Tuning a nanobody against the ribonuclease VapC

The target, VapC from Deinococcus: MIRLLLDTDTISLAVRGEGAVRRHLAATPLTELAVSSVTLMELEFGLSLKPARRAAVEAALSLWLPQVTVLDYGPQDALITAHIRVALRQQGQPTQPYDLLNAGMALARGLMLVTHNTREYERVDGLRLADWMGDTI

The starting nanobody: QVQLVESGGGLVQAGGSLRLSCAASGSISGFGFMGWYRQAPGKQRELVAAIFRSGSLVYADSVKGRFTLSRDNAKNTVYLQMNSLKPEDTAVYYCNVNDRDAYWGQGTQVTVSS

Predicted complex (target, then binder):
Amino acid sequence: MIRLLLDTDTISLAVRGEGAVRRHLAATPLTELAVSSVTLMELEFGLSLKPARRAAVEAALSLWLPQVTVLDYGPQDALITAHIRVALRQQGQPTQPYDLLNAGMALARGLMLVTHNTREYERVDGLRLADWMGDTI
Amino acid sequence: QVQLVESGGGLVQAGGSLRLSCAASGSISGFGFMGWYRQAPGKQRELVAAIFRSGSLVYADSVKGRFTLSRDNAKNTVYLQMNSLKPEDTAVYYCNVNDRDAYWGQGTQVTVSS
């Protein structure tokens, strides 16, 4: 069963070998991992901006990413994302809309969001977070 | 440790009703999120209905107008009234409470026959 939704920053940190991210990745069954179609778009955008890095980044990702489930961002994810966006705006804490797409998916599907950007998400009621930069599994 | 006790599932004819209950066994003050997910065989888990700390309610589009979520604050219990049930509502329904930790019930089967 899918349990964890990885964001773009976590994937980038895994490629660069930063912090404990590779240890967490190795310790976690790939069948429990997902990335959203939004995260795939962000990865392709970054690679298209820096094409000289593409071969190295794709080689690193080929070791594991093809075995991770891709979740299509759908209408239920969108409804929950909108709820989150309204709640944050009412708290005076509006967040960049693209950041909230993965938060909405995580809530809609009962997943934990794995991110290093925990400040952006900590005010989202009900959202479970993990930060793989730290050693705690 | 908080345990969640689900009840109210079962077999029902299409068009019928069921009421699911989820009671927390320990003290949970200030729930950030409490609600129901469901998972049909071969499908991913999906949110059905939830109540946030603010008291705001959210429903999946597929259940709006048919399902009603309510809460008894004195009992830390959430209810899901399911009316006009359809065969596509057949799933295991899981209660979920999120605060600092996530707690899940063991699930209750709802089966809607034609």
């Amino acid at each position: 069963m899918i349990r964890l939704l990885l964001d773009t920053d976590t994937i980038s940190l895994a490629v660069r070998g930063e912090g404990a991210v590779r240890r967490h990745l190795a310790a976690t069954p790939l069948t429990e991992l997902a990335v959203s179609s939004v995260t795939l778009m962000e990865l392709e955008f970054g690679l298209s901006l820096k094409p000289a890095r593409r071969a190295a980044v794709e080689a690193a990702l080929s070791l594991w990413l093809p075995q991770v489930t891709v979740l299509d961002y759908g209408p239920q994810d969108a409804l929950i994302t909108a709820h989150i966006r309204v709640a944050l705006r009412q708290q005076g804490q509006p967040t960049q809309p693209y950041d909230l797409l993965n938060a909405g998916m995580a809530l809609a599907r009962g997943l934990m969001l794995v991110t290093h950007n925990t400040r952006e998400y900590e005010r989202v009621d009900g959202l479970r977070l993990a930060d793989w930069m730290g050693d705690t599994i | 440790q908080v345990q969640l006790v689900e009840s109210g599932g079962g077999l029902v004819q299409a068009g019928g009703s069921l009421r699911l209950s989820c009671a927390a066994s320990g003290s949970i003050s200030g729930f950030g999120f409490m609600g129901w997910y469901r998972q049909a065989p071969g499908k991913q888990r999906e949110l059905v209905a939830a109540i946030f700390r603010s008291g705001s309610l959210v429903y999946a589009d597929s259940v709006k107008g048919r399902f009603t979520l309510s809460r008894d604050n004195a009992k830390n219990t959430v209810y899901l009234q399911m009316n006009s049930l359809k065969p596509e509502d057949t799933a295991v329904y899981y209660c979920n409470v999120n605060d600092r930790d996530a707690y899940w019930g063991q699930g209750t089967q709802v089966t809607v026959s034609s």

The site combined a helical, largely hydrophobic patch on the target (I80, H83, L107, A108) with the loop residues D125 and G126 and the nearby R128. The nanobody met it with its three CDR loops and several framework residues. Numbering is sequential along each chain, with no antibody scheme applied.

Every structure and binding verdict here was computed, not measured. A script chose the mutations, all in the nanobody, and each candidate was built on and compared with the best design so far, called the reference.

The first candidate paired G32S in CDR1 with N98S in CDR3. G32 had grazed the target's D125 and G126, and N98 had hydrogen-bonded to the G126 backbone. The predicted verdict was beneficial, and this became the reference. S98 kept contact with G126 without that bond, while S32, F33 and F52 settled against the target's D125. A closer fit to the loop may explain the gain, though neither mutation was tested alone.

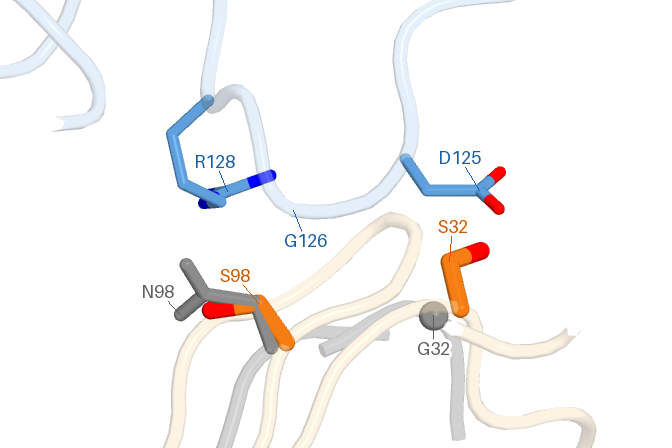
G32S and N98S near the target's D125, G126 and R128, with old side chains gray, new ones orange and target residues blue. Here and below, any dashes link polar atoms that lie close in one sampled model; the discussion ignores those that don't recur across predictions.

Next came S32H and S98N, replacing the serines against the target's D125 and G126. For predicted binding, the pair was harmful. H32 still touched D125 and N98 regained its hydrogen bond, so that bond evidently did not guarantee a better interface.

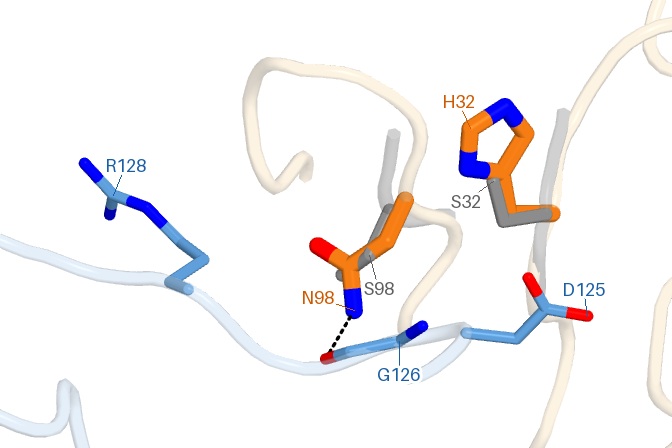
S32H and S98N beside the target's D125, G126 and R128.

L57Y changed a CDR2 residue with no steady target contact. With tyrosine there, the complex was predicted to form about as readily, and the reference stayed. Y57 made no lasting contact either, which probably explains the indifference.

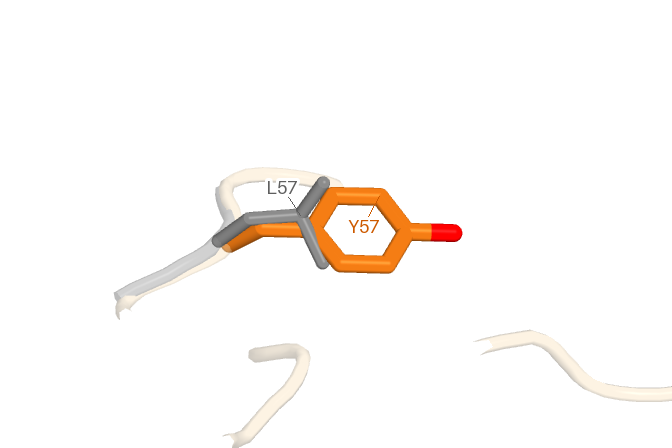
L57Y, with no target residue close enough to draw.

F33N and F52H replaced two rings that both lay against the target's L107 and D125, with F33 also on G126 and F52 on H83. The pair was predicted to impair binding severely. No reliable pose emerged. Smaller, more polar side chains would presumably cover the hydrophobic L107 poorly.

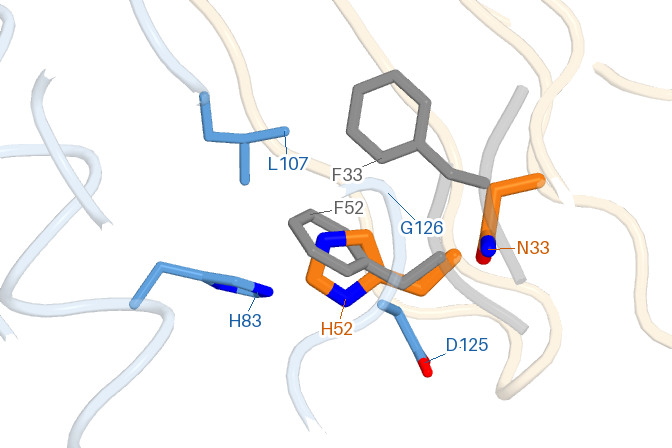
F33N and F52H, laid onto the earlier design's pose, near the target's H83, L107, D125 and G126.

S98R put a long, charged side chain where serine had rested on the target's G126. Expected affinity fell sharply. The model could not place the nanobody with confidence; arginine may be too large here, and it would bring positive charge near the target's R128.

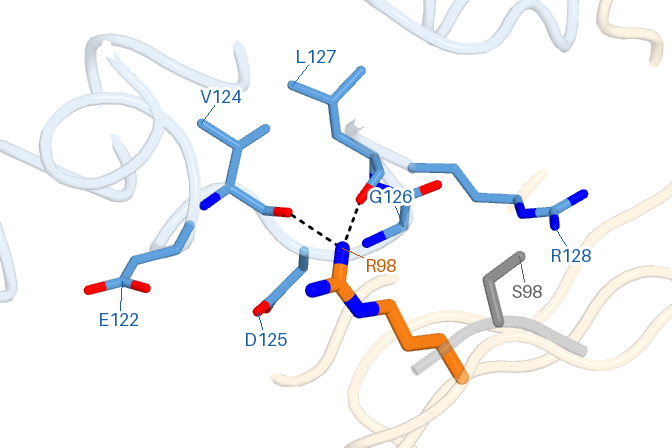
S98R beside the target's D125, G126 and R128.

S56A and D101Y altered residues that had only brushed the target's H83 and R128, respectively. The computed verdict was detrimental. Neither replacement held a steady contact, though the nanobody's Q39 gained one with the target's M1. Losing an acid near R128 or a hydroxyl near H83 could have mattered.

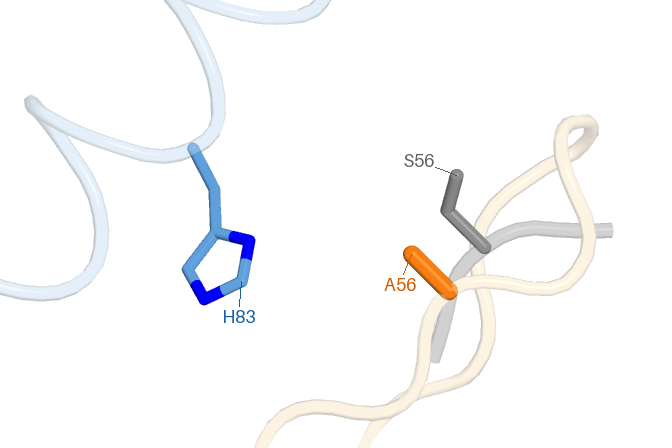
S56A near the target's H83.

F52Y added a hydroxyl to the ring against the target's H83, L107 and D125, while S54R replaced a serine just reaching D125. For modelled binding, the combination was very harmful. It gave no dependable pose, so the contacts offered no explanation, despite arginine's usual liking for aspartate.

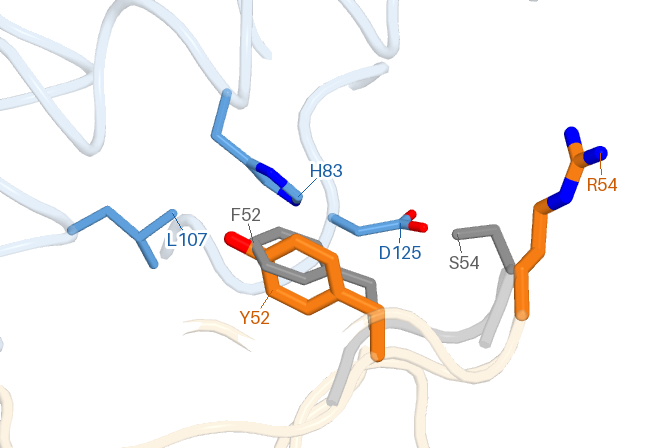
F52Y and S54R near the target's H83, L107 and D125.

V58L enlarged a CDR2 side chain resting on the target's I80. The complex was predicted to form about as readily as before, so valine stayed. Leucine reached H83 as well as I80, suggesting room for a larger hydrophobic residue but no automatic reward for it.

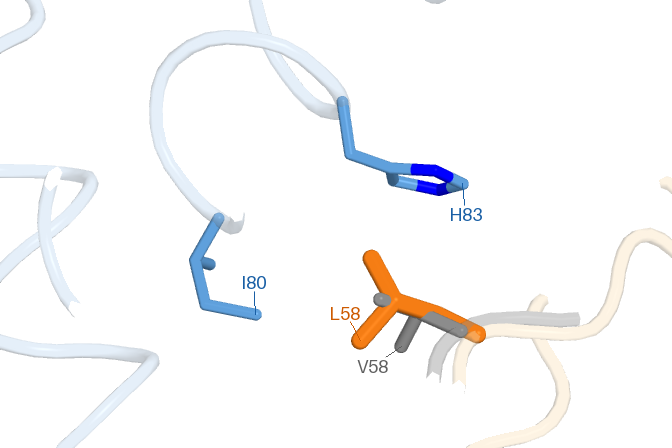
V58L beside the target's I80 and H83.

S32Y and S54T changed two serines near the target's D125, the first packed against it and the second barely in reach. Together they were predicted to weaken binding greatly. No convincing pose remained. A bulky ring at 32 might crowd the loop, although the threonine's part is unknown.

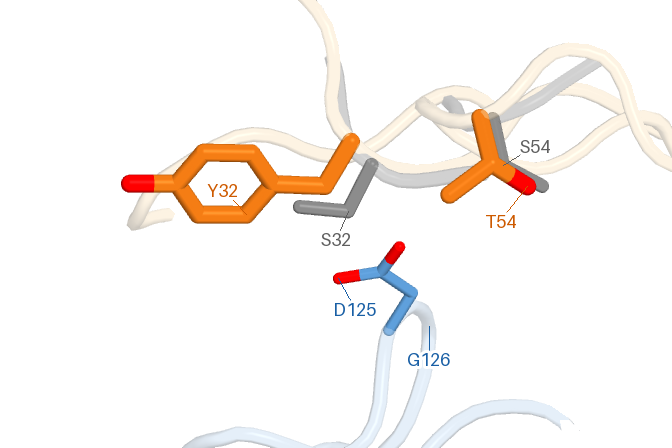
S32Y and S54T near the target's D125 and G126.

F33S removed the ring covering the target's L107, D125 and G126, and S98N replaced the other contact on G126. Predicted affinity decreased. S33 only skimmed G126, N98 shifted to the target's R128, and the nanobody's V58 lost I80. The ring may have helped seat the wider interface.

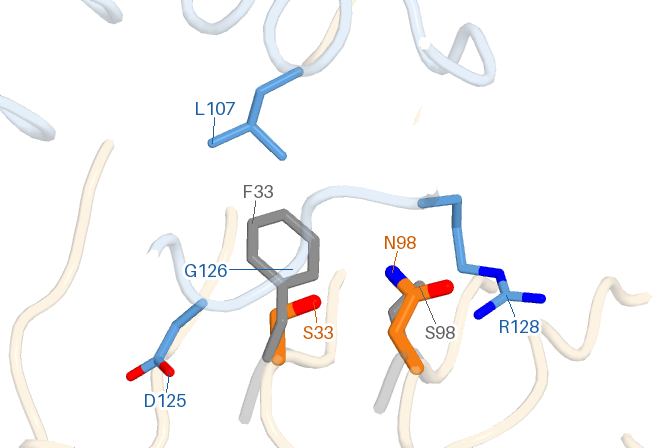
F33S and S98N near the target's L107, D125, G126 and R128.

S54D and V58I came together in CDR2, where S54 had grazed the target's D125 and V58 lay on I80. The predicted verdict was beneficial, making this the new reference. I58 spread across the target's L79, I80 and H83, and the nanobody's S56 hydrogen-bonded to H83. D54 had no steady contact, and F52 left D125. Fuller coverage of the helix is a plausible reason, but the two mutations share the credit.

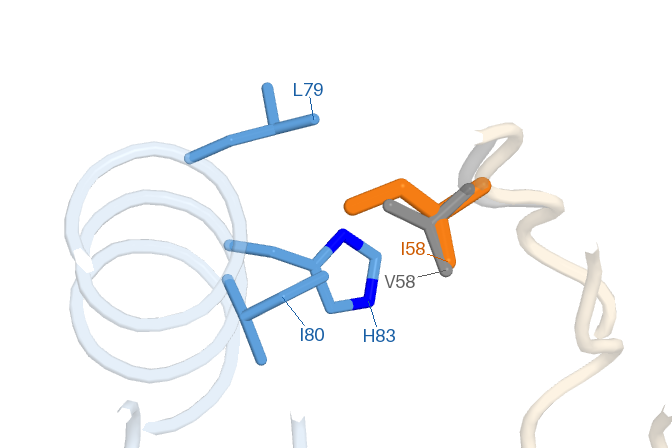
V58I against the target's L79, I80 and H83.

S32F and R53T both involved the target's D125, which S32 touched and R53 held through a salt bridge and a backbone hydrogen bond. The pair was very harmful to predicted binding. The pose became uncertain. Threonine cannot form a salt bridge, and phenylalanine may have been too bulky.

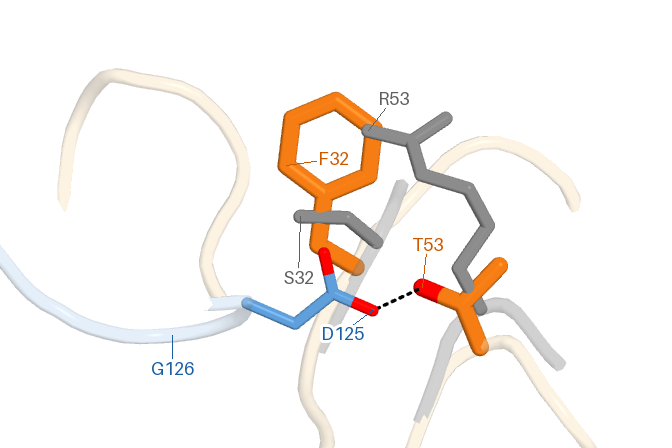
S32F and R53T near the target's D125 and G126.

F52Y returned, now with I58R; F52 had covered the target's H83 and L107, and I58 its L79, I80 and H83. The complex was predicted to form far less readily, and had no trustworthy pose. Arginine would seem a poor match for that greasy patch, though F52Y featured in an earlier steep drop too.

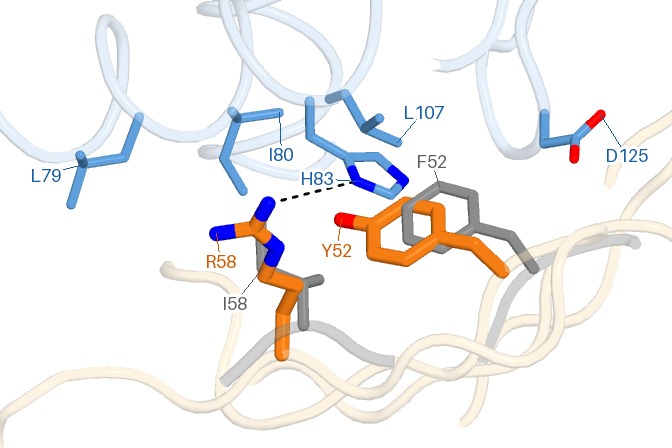
F52Y and I58R near the target's L79, I80, H83 and L107.

S32D introduced an acid where serine touched the target's D125. It was predicted to make little difference to binding, and serine was kept. D32 held the contact despite the neighbouring like charge, hinting that size and shape mattered more than charge here.

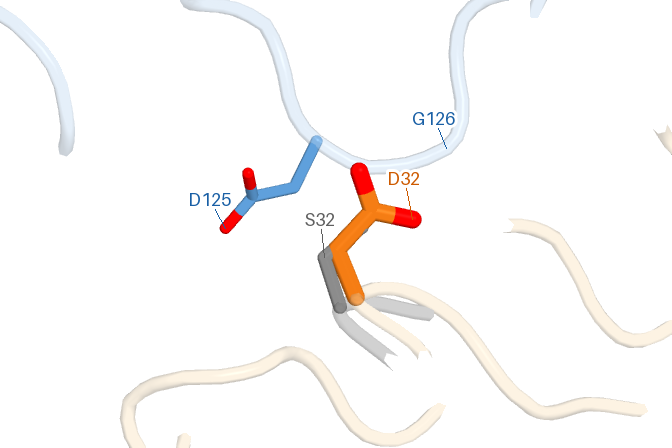
S32D beside the target's D125 and G126.

A102S added a hydroxyl to the CDR3 residue lying against the target's R128. Expected affinity increased, and the candidate became the reference. S102 touched the same arginine. A polar group may suit that charged neighbour, but no new hydrogen bond appeared to explain the gain.

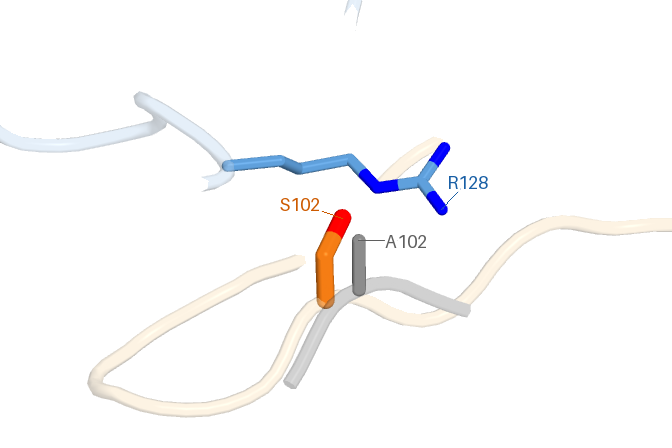
A102S against the target's R128.

L57D changed a residue with no steady contact, and I58L reshaped the one on the target's L79, I80 and H83. The computed verdict was inconsequential, leaving the reference in place. D57 brushed H83, while L58 kept I80 and H83 but lost L79. Reaching L79 was apparently not essential.

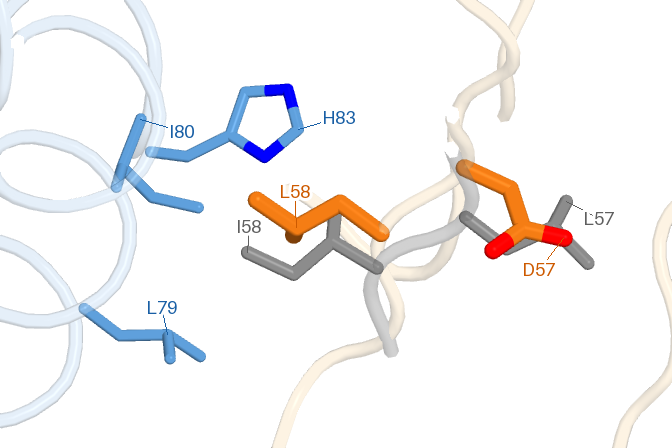
L57D and I58L near the target's L79, I80 and H83.

S32V swapped the serine on the target's D125 for a branched, nonpolar residue. For predicted binding, this was very harmful. V32 still touched D125, and R53 added packing there, so the contacts did not explain the drop. Since aspartate was tolerated, branching or lost polarity may have been responsible.

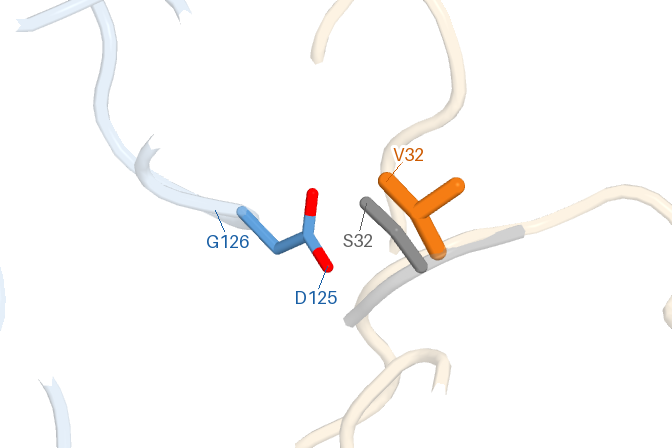
S32V beside the target's D125 and G126.

S32E and R53K lengthened the residue touching the target's D125 and replaced the arginine salt-bridged to it. Predicted affinity dropped steeply. K53 hardly reached D125, while E32 brought a like charge close to it. New hydrogen bonds, from E32 to the target's G126 backbone and from R45 to its G110 backbone, apparently could not make up for the lost bridge and possible repulsion.

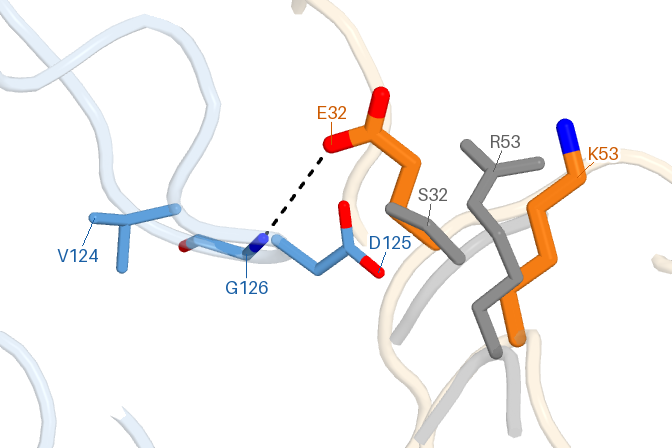
S32E and R53K near the target's V124, D125 and G126.

The best design overall carried G32S, S54D, V58I, N98S and A102S. It was predicted to bind far better than the start, with moderate confidence in its interface.

Its sequence: QVQLVESGGGLVQAGGSLRLSCAASGSISGFSFMGWYRQAPGKQRELVAAIFRDGSLIYADSVKGRFTLSRDNAKNTVYLQMNSLKPEDTAVYYCNVSDRDSYWGQGTQVTVSS

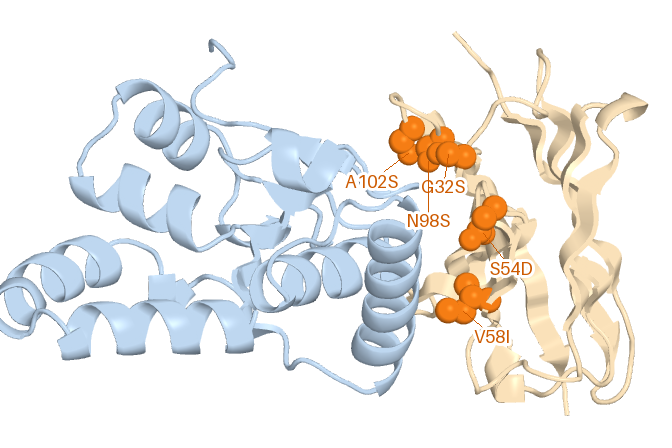
The whole final complex, target pale blue and nanobody pale orange, with side chains that differ from the start as orange spheres.

The predictions favor a binder that covers the target's helical patch with hydrophobic side chains: phenylalanines at 33 and 52 over L107, and isoleucine or leucine at 58 over I80 and H83. The framework supports these, with Y37 and L47 hydrogen-bonding to the target at L107, Q76 and A108, and W104 resting on its G110 and R128, though none of the three was varied.

Toward the target's loop, the predictions favor arginine at 53 for the salt bridge to D125, and small polar residues nearby: serine or aspartate at 32, serine at 98, and serine at 102 against R128. Position 57 appears permissive. The clearest things to avoid are valine at 32 and arginine at 98, each very damaging alone in the models. Larger residues at 32, arginine at 58, and replacements for F33, F52 or R53 also look risky, although they were only tested in pairs.